The starting design is an 81-residue minibinder that lays its third and fourth helices against strands and a neighbouring loop of its target, 3-hydroxyacyl-CoA dehydrogenase from Cryobacterium.

Target sequence: MTSPGFSAPRLRDDRGEQRPDGPGTAPQAIVPALPLEAERFLRSLALSAVEIIAGARNLEQIARWVTDDVYAHLRVRVSIAARARAVTGTVAHRPMLWIEHVTLSPTATGGFDAVILVHDKRRPHVVSLRVEGATRHLRGTVLVVL

Starting binder: MSKRKKELMDAVLSMVKSGASAEEIAEYLNSEIPMLEEIFKAVKKALKVVKKEAAAGNDETAEQLVEDIVDYILEEAAARQ

The two are predicted to dock like this:
Amino acid sequence: MTSPGFSAPRLRDDRGEQRPDGPGTAPQAIVPALPLEAERFLRSLALSAVEIIAGARNLEQIARWVTDDVYAHLRVRVSIAARARAVTGTVAHRPMLWIEHVTLSPTATGGFDAVILVHDKRRPHVVSLRVEGATRHLRGTVLVVL
Amino acid sequence: MSKRKKELMDAVLSMVKSGASAEEIAEYLNSEIPMLEEIFKAVKKALKVVKKEAAAGNDETAEQLVEDIVDYILEEAAARQ
């Protein structure tokens, strides 16, 4: 199964092909992300994170979608995983991933928390995430991959 | 496997078997290896998954998940040194 989020880059499409907000609607400066938009973002980020740790996706591909703190922690995880593969002689390969379950919860600050089970052939990966920001300007502020 | 990791894994698996809540298990881990708040929250969520897998009879999956949780916590604690 291909990675649905980043092979179908809805985040970039929303930014580049955004429909204009009409005059006379809700305040134009801040439009909260809808739960569906947040879920799509979080699914894409979860799949990408698993692929990145597996060595199958370049970390830089998600740099603008996460905070600097999340990026730095993920970079350390990637380094550790790459060293482990080198020690065992294991070659990085693209995993076949699919999402079994998503639990989405709004936060007090208008963002969303999620727990996403990302499966490969061997076992589920538990990905705990938080996304914040306005519609089309979402950013991952928490990313824990177990 | 380090002695510390084995002790933590054995304790967590024992608590899962005895029906301890994800909160209780997370608090045990936090008392042994203090965690940043967001990591603690993530570990609680992951422990709920462990309990669900164990209840479904997927013992090997539950054990692998516990190992990954303990590895994560140990690595994070070491990185804060």
């Amino acid at each position: 199964m291909t990675s649905p989020g980043f092979s179908a880059p809805r985040l970039r499409d929303d930014r580049g092909e955004q429909r204009p907000d009409g005059p006379g609607t809700a305040p134009q400066a801040i439009v909260p992300a809808l739960p569906l938009e947040a879920e799509r973002f979080l699914r894409s980020l979860a799949l990408s994170a698993v692929e990145i740790i597996a060595g199958a996706r370049n970390l830089e591909q998600i740099a603008r979608w996460v905070t600097d703190d999340v990026y730095a922690h993920l970079r350390v995880r990637v380094s550790i995983a790459a060293r482990a593969r080198a020690v065992t002689g294991t070659v990085a390969h693209r995993p076949m991933l699919w999402i079994e379950h998503v639990t989405l919860s709004p936060t007090a600050t208008g963002g969303f928390d999620a727990v996403i089970l990302v499966h490969d052939k061997r076992r589920p990966h538990v990905v705990s995430l938080r996304v914040e920001g306005a519609t089309r300007h979402l950013r991952g502020t928490v990313l824990v991959v177990l | 496997m380090s002695k510390r990791k084995k002790e933590l894994m054995d304790a967590v698996l024992s608590m899962v078997k005895s029906g301890a809540s994800a909160e209780e298990i997370a608090e045990y881990l936090n008392s042994e290896i203090p965690m940043l708040e967001e990591i603690f929250k993530a570990v609680k969520k992951a422990l709920k998954v462990v309990k669900k897998e164990a209840a479904a009879g997927n013992d090997e999956t539950a054990e692998q998940l516990v190992e990954d949780i303990v590895d994560y916590i140990l690595e994070e604690a070491a990185a804060r040194q």

On binder helix 3, A42, K45, A46 and V49 cover the target's V115, V126 and V144. On helix 4, T61 and L65 rest against target P124, D68 forms a salt bridge with target R123, and Y72 lies on target V144 and L146. All structures and outcomes here are computed predictions, untested by experiment.

Problem: The first round makes the replacement D68Y on binder helix 4. How does an aromatic ring fare in place of an acid?

Solution: It underperforms the starting design in silico by a wide margin. Aspartate pairs with target R123, whereas the tyrosine variant cannot be placed reliably on the target. Lost charge and added bulk are both possible causes.

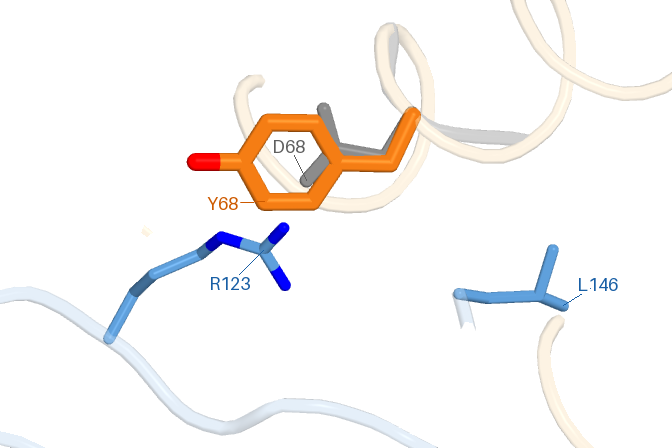
D68Y is overlaid on the earlier pose, with the old side chain gray, the new one orange, and target R123 and L146 blue. Only one of the repeated predictions is pictured each time, with dashes for its possible hydrogen bonds; a bond that most other predictions lack is treated as absent in the text.

Problem: What happens with tryptophan at the same site, D68W?

Solution: This too is predicted to impair binding severely. Again no trustworthy pose replaces the salt-bridged one, suggesting that large rings fit poorly here. The starting design remains the running best.

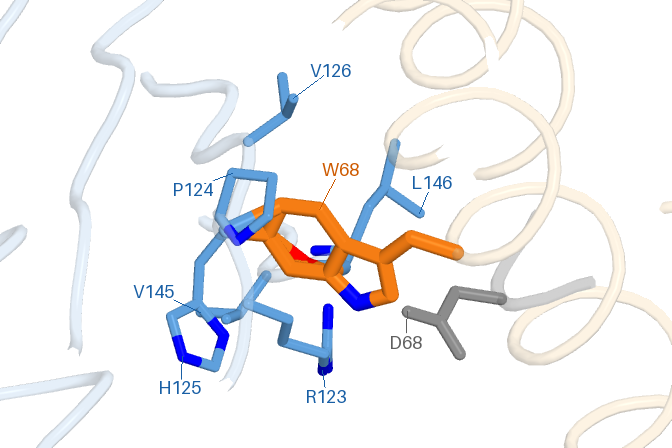
D68W is shown with target R123, P124, H125 and L146.

Problem: Further along helix 4, E75Q turns an acid into an amide. What follows?

Solution: The variant is far more likely to bind, by the model, and becomes the running best. Glutamate only grazes target R77 and I80, while glutamine settles against I80, perhaps because a neutral group is easier to hold beside a hydrocarbon. Binder Y72 also gains target R77, L65 takes over from Q64 against target R123, and T61 leaves target P124.

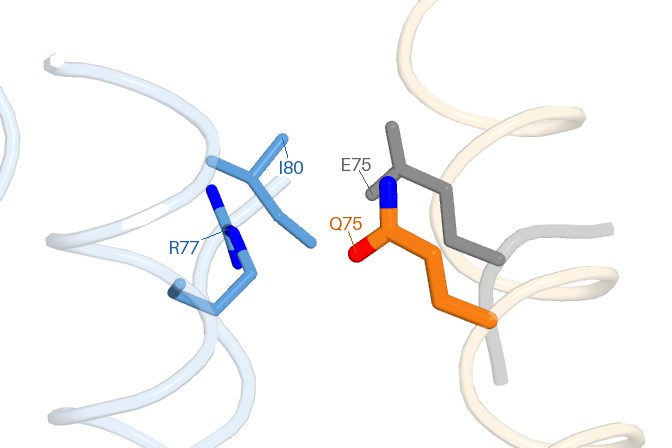
E75Q appears beside target R77 and I80.

Problem: With Q75 carried forward, what does Y72V do on the same helix?

Solution: Predicted binding suffers greatly. Tyrosine spans target R77, V144 and L146, but valine reaches only L146. The ring's breadth seems necessary to bridge the target's helix and strand, and Y72 stays.

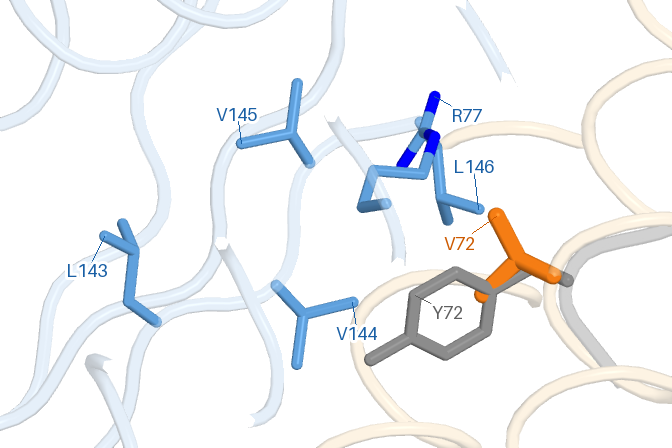
Y72V is drawn with target R77, V144 and L146.

Problem: How does E53Q, which removes a charge from helix 3, compare with the running best?

Solution: It underperforms heavily in silico and is dropped. Glutamate skims target P124, and glutamine skims target E100 and L117. Elsewhere, binder L65 loses target R123 while other contacts form, including a hydrogen bond from binder E76 to target H73. These changes do not explain so large a decline.

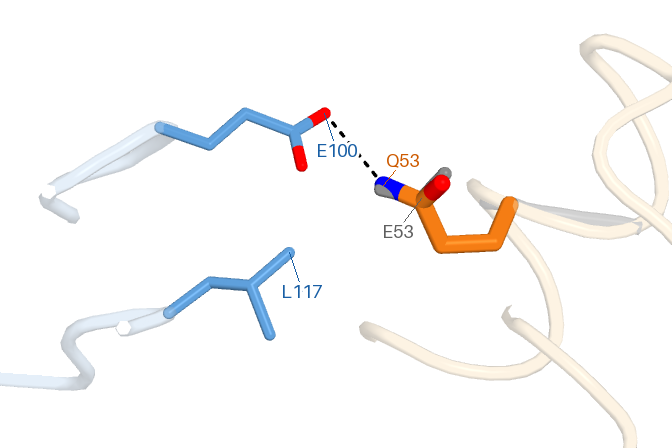
E53Q is shown near target E100 and L117, with the old binder overlaid on the new pose.

Problem: Back on helix 4, D68N keeps the side chain's size but removes its charge. What is the effect?

Solution: It is predicted to improve binding greatly, making D68N/E75Q the running best. Asparagine trades the salt bridge to target R123 for a hydrogen bond, still rests against that arginine, touches target L146, and bonds to the backbone of target P124. An amide can donate hydrogen bonds where a carboxylate cannot, which may be the advantage.

The pose also shifts. Binder E53 meets target L117, and binder T61 and Q64 meet target P124, while binder E38 and L65 leave target V142 and R123, respectively.

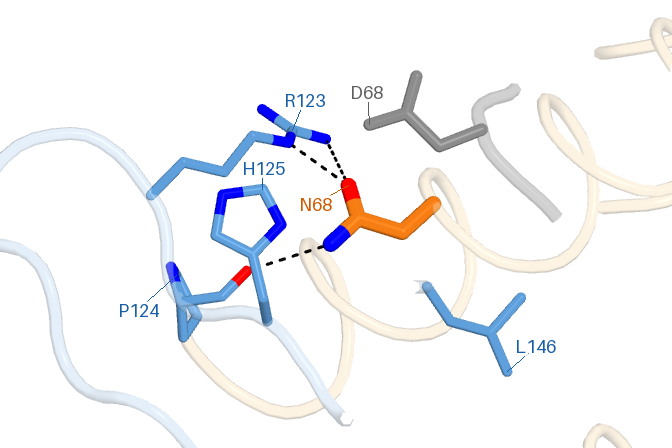
D68N appears with target R123, P124, H125 and L146.

Problem: This round repeats E53Q, now with N68 present. How does it fare?

Solution: Predicted binding is essentially unchanged, so E53 stays. Glutamine swaps contact with target L117 for a hydrogen bond to target E100, and binder N68 loses its packing against target R123. The cost of a replacement evidently depends on the design that receives it.

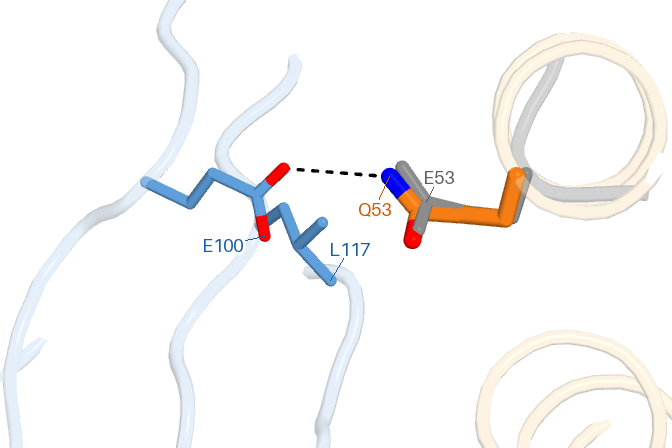
E53Q is drawn beside target E100 and L117.

Problem: What does A20K, a lysine in a binder loop, contribute?

Solution: The variant is about as likely to bind, by the model, and is not kept. Neither side chain makes lasting contact with the target, which fits the result. Binder E53 comes near the similarly charged target E100 without apparent cost.

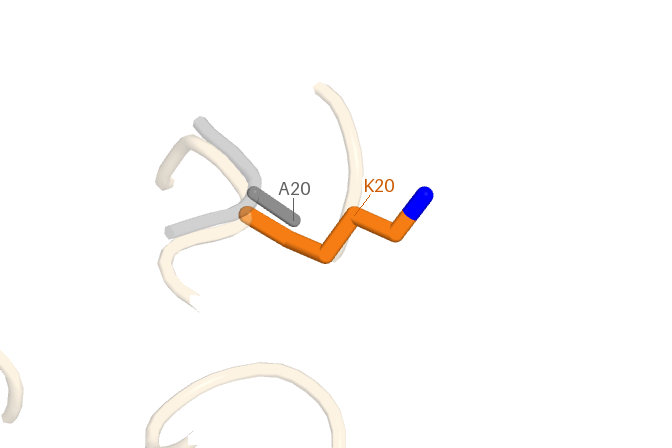
A20K is shown with no target residue near enough to draw.

Problem: T61M puts a longer, nonpolar side chain on helix 4. Does it matter?

Solution: It performs on a par with the running best in silico, and T61 remains. Threonine touches target P124, while methionine also reaches target L117 and H119, and binder D71 gains a salt bridge to target R123. Extra contacts alone need not make a better design.

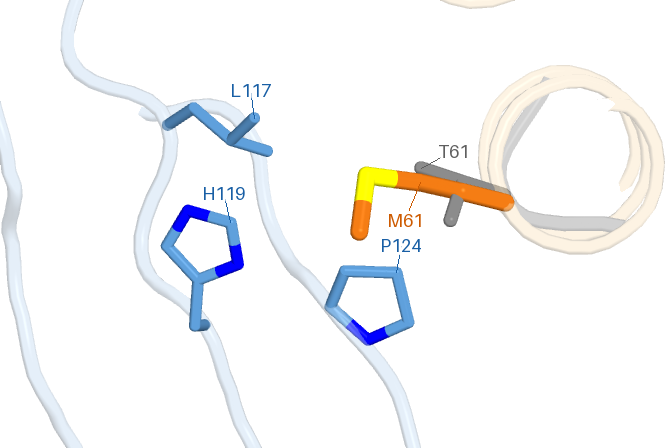
T61M appears with target L117, H119 and P124.

Problem: How does the design respond to N68V, which is compact but nonpolar?

Solution: It becomes less likely to bind, by the model. Valine still lies against target R123 and L146 but cannot make asparagine's hydrogen bonds. Binder V49 also moves from target V126 to V115, and binder E53 and T61 lose their packing. N68 stays, apparently offering both modest size and suitable polarity.

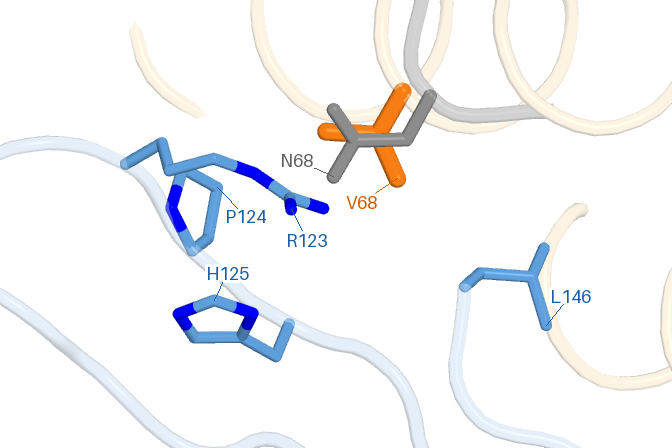
N68V is shown among target R123, P124, H125 and L146.

Problem: What comes of shortening an acid late in helix 4 with E76D?

Solution: The prediction hardly moves, and E76 is retained. Glutamate hydrogen-bonds to target H73, whereas aspartate only brushes target H73 and R77. Binder Y72 picks up a hydrogen bond to that histidine, possibly compensating.

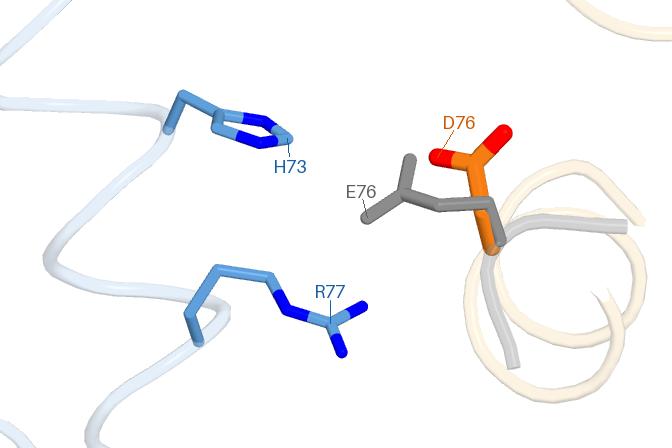
E76D is drawn beside target H73 and R77.

Problem: V49A trims a side chain on helix 3. What is the result?

Solution: The replacement is predicted to impair binding and is set aside. Valine nestles against target L117 and V126, while alanine scarcely reaches V126, probably leaving this hydrophobic patch poorly covered.

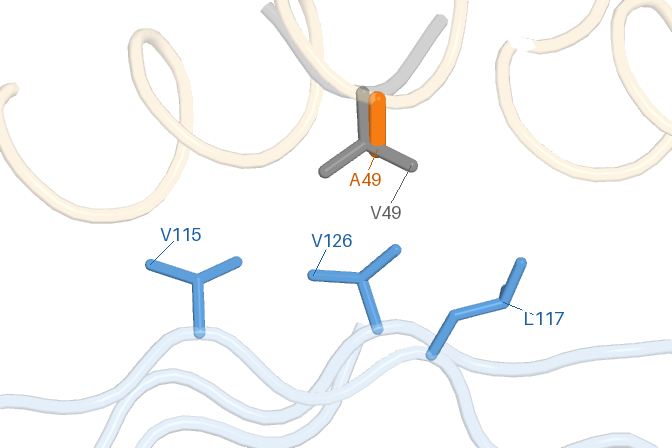
V49A appears with target V115, L117 and V126.

Problem: One helical turn away, A46M enlarges a side chain. How does that compare?

Solution: The variant is far less likely to bind, by the model. Alanine sits on target V126, and methionine extends to target V127, S128, V144 and L146 as well. However, binder L65 and N68 lose packing against target H125 and R123, respectively, so the bulk may disturb the seating of helix 4.

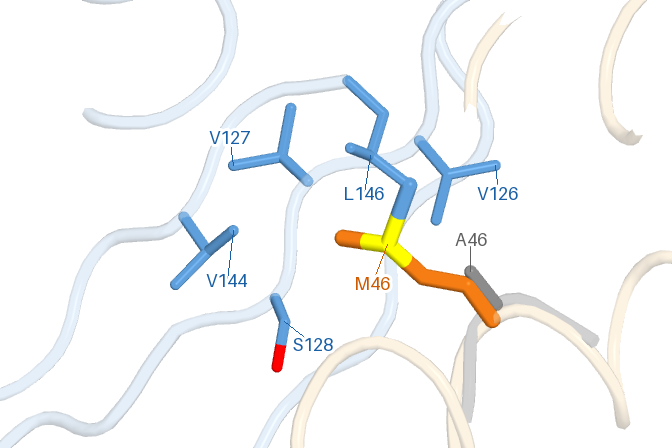
A46M is shown with target V126, V127, S128, V144 and L146.

Problem: Starting again from D68N/E75Q, what does the polar replacement L65Q do on helix 4?

Solution: It sharply underperforms in silico. Leucine fits among target L117, P124, H125 and V126, whereas glutamine keeps only P124. The salt bridge from binder E67 to target R123 also disappears. An amide seems ill suited to this largely nonpolar site.

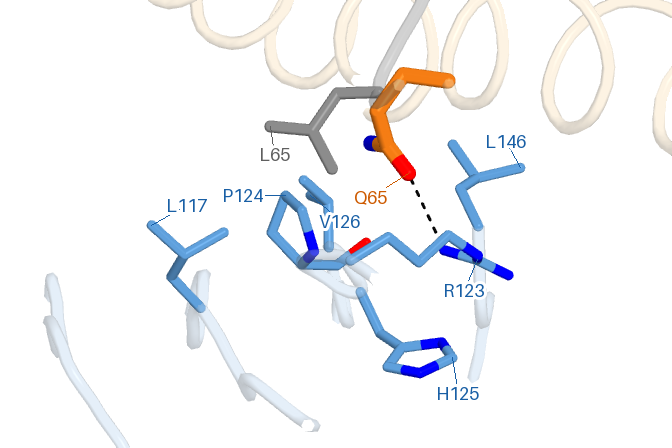
L65Q is drawn with target L117, P124, H125 and V126.

Problem: And what of a long, charged side chain there, L65R?

Solution: A large loss of binding is predicted, so L65 stays. Arginine holds none of leucine's contacts, the pose shifts, and binder V49, E53 and T61 lose their hold on target V126, L117 and P124, respectively. Burying a charge here is probably too costly.

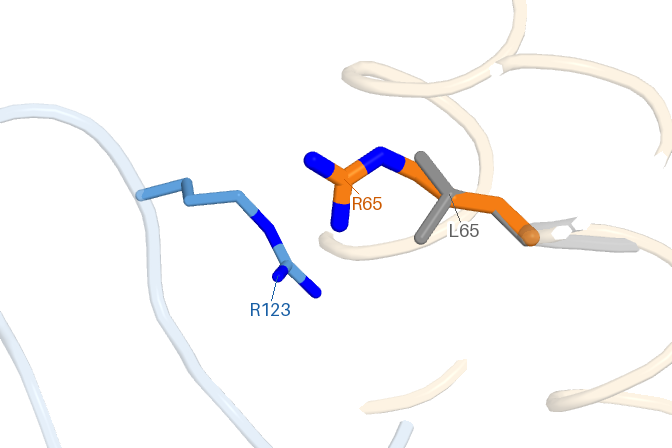
L65R appears near target R123, with the old binder overlaid on the new pose.

Problem: A46V adds two methyl groups on helix 3. How does it fare?

Solution: It underperforms the running best in silico, though less drastically than methionine. Valine keeps target V126 and adds L146, but binder V49 and L65 both lose target L117, and binder E67 loses its salt bridge. Even modest growth here seems to displace neighbouring contacts.

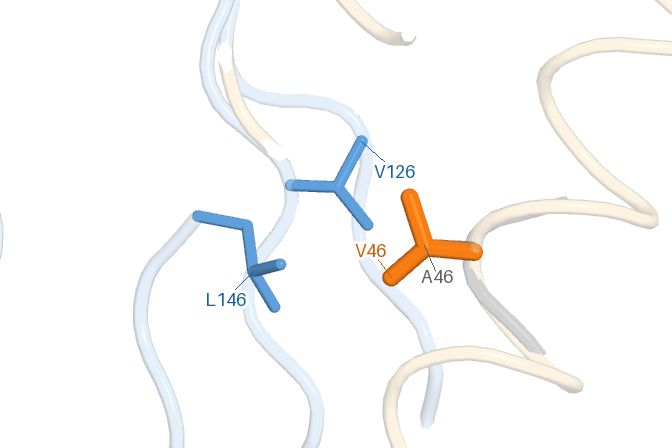
A46V is shown beside target V126 and L146.

The best design overall is D68N/E75Q, which far outperforms the starting design in silico and has a confidently predicted interface.

Final binder: MSKRKKELMDAVLSMVKSGASAEEIAEYLNSEIPMLEEIFKAVKKALKVVKKEAAAGNDETAEQLVENIVDYILQEAAARQ

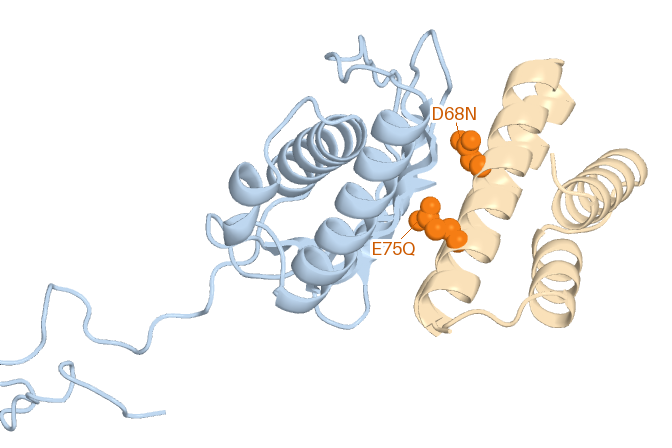
The final complex has the target in pale blue and the binder in pale orange, with the changed side chains N68 and Q75 as orange spheres.

Against this target, the predictions favor a closely fitted nonpolar centre over target L117, P124 and V126, made of a small alanine at binder position 46, valine at 49 and leucine at 65. Beside it, they favor a compact amide at binder position 68 that hydrogen-bonds to target R123 and the P124 backbone, a broad tyrosine at 72 spanning target R77, V144 and L146, and neutral glutamine at 75 against target I80.

The replacements tried at binder positions 20, 61 and 76 make little difference, and the effect at 53 depends on context. The predictions argue against large rings or valine at 68, polar or charged groups at 65, trimming 49 or 72, and enlarging 46, even when the larger side chain touches more of the target.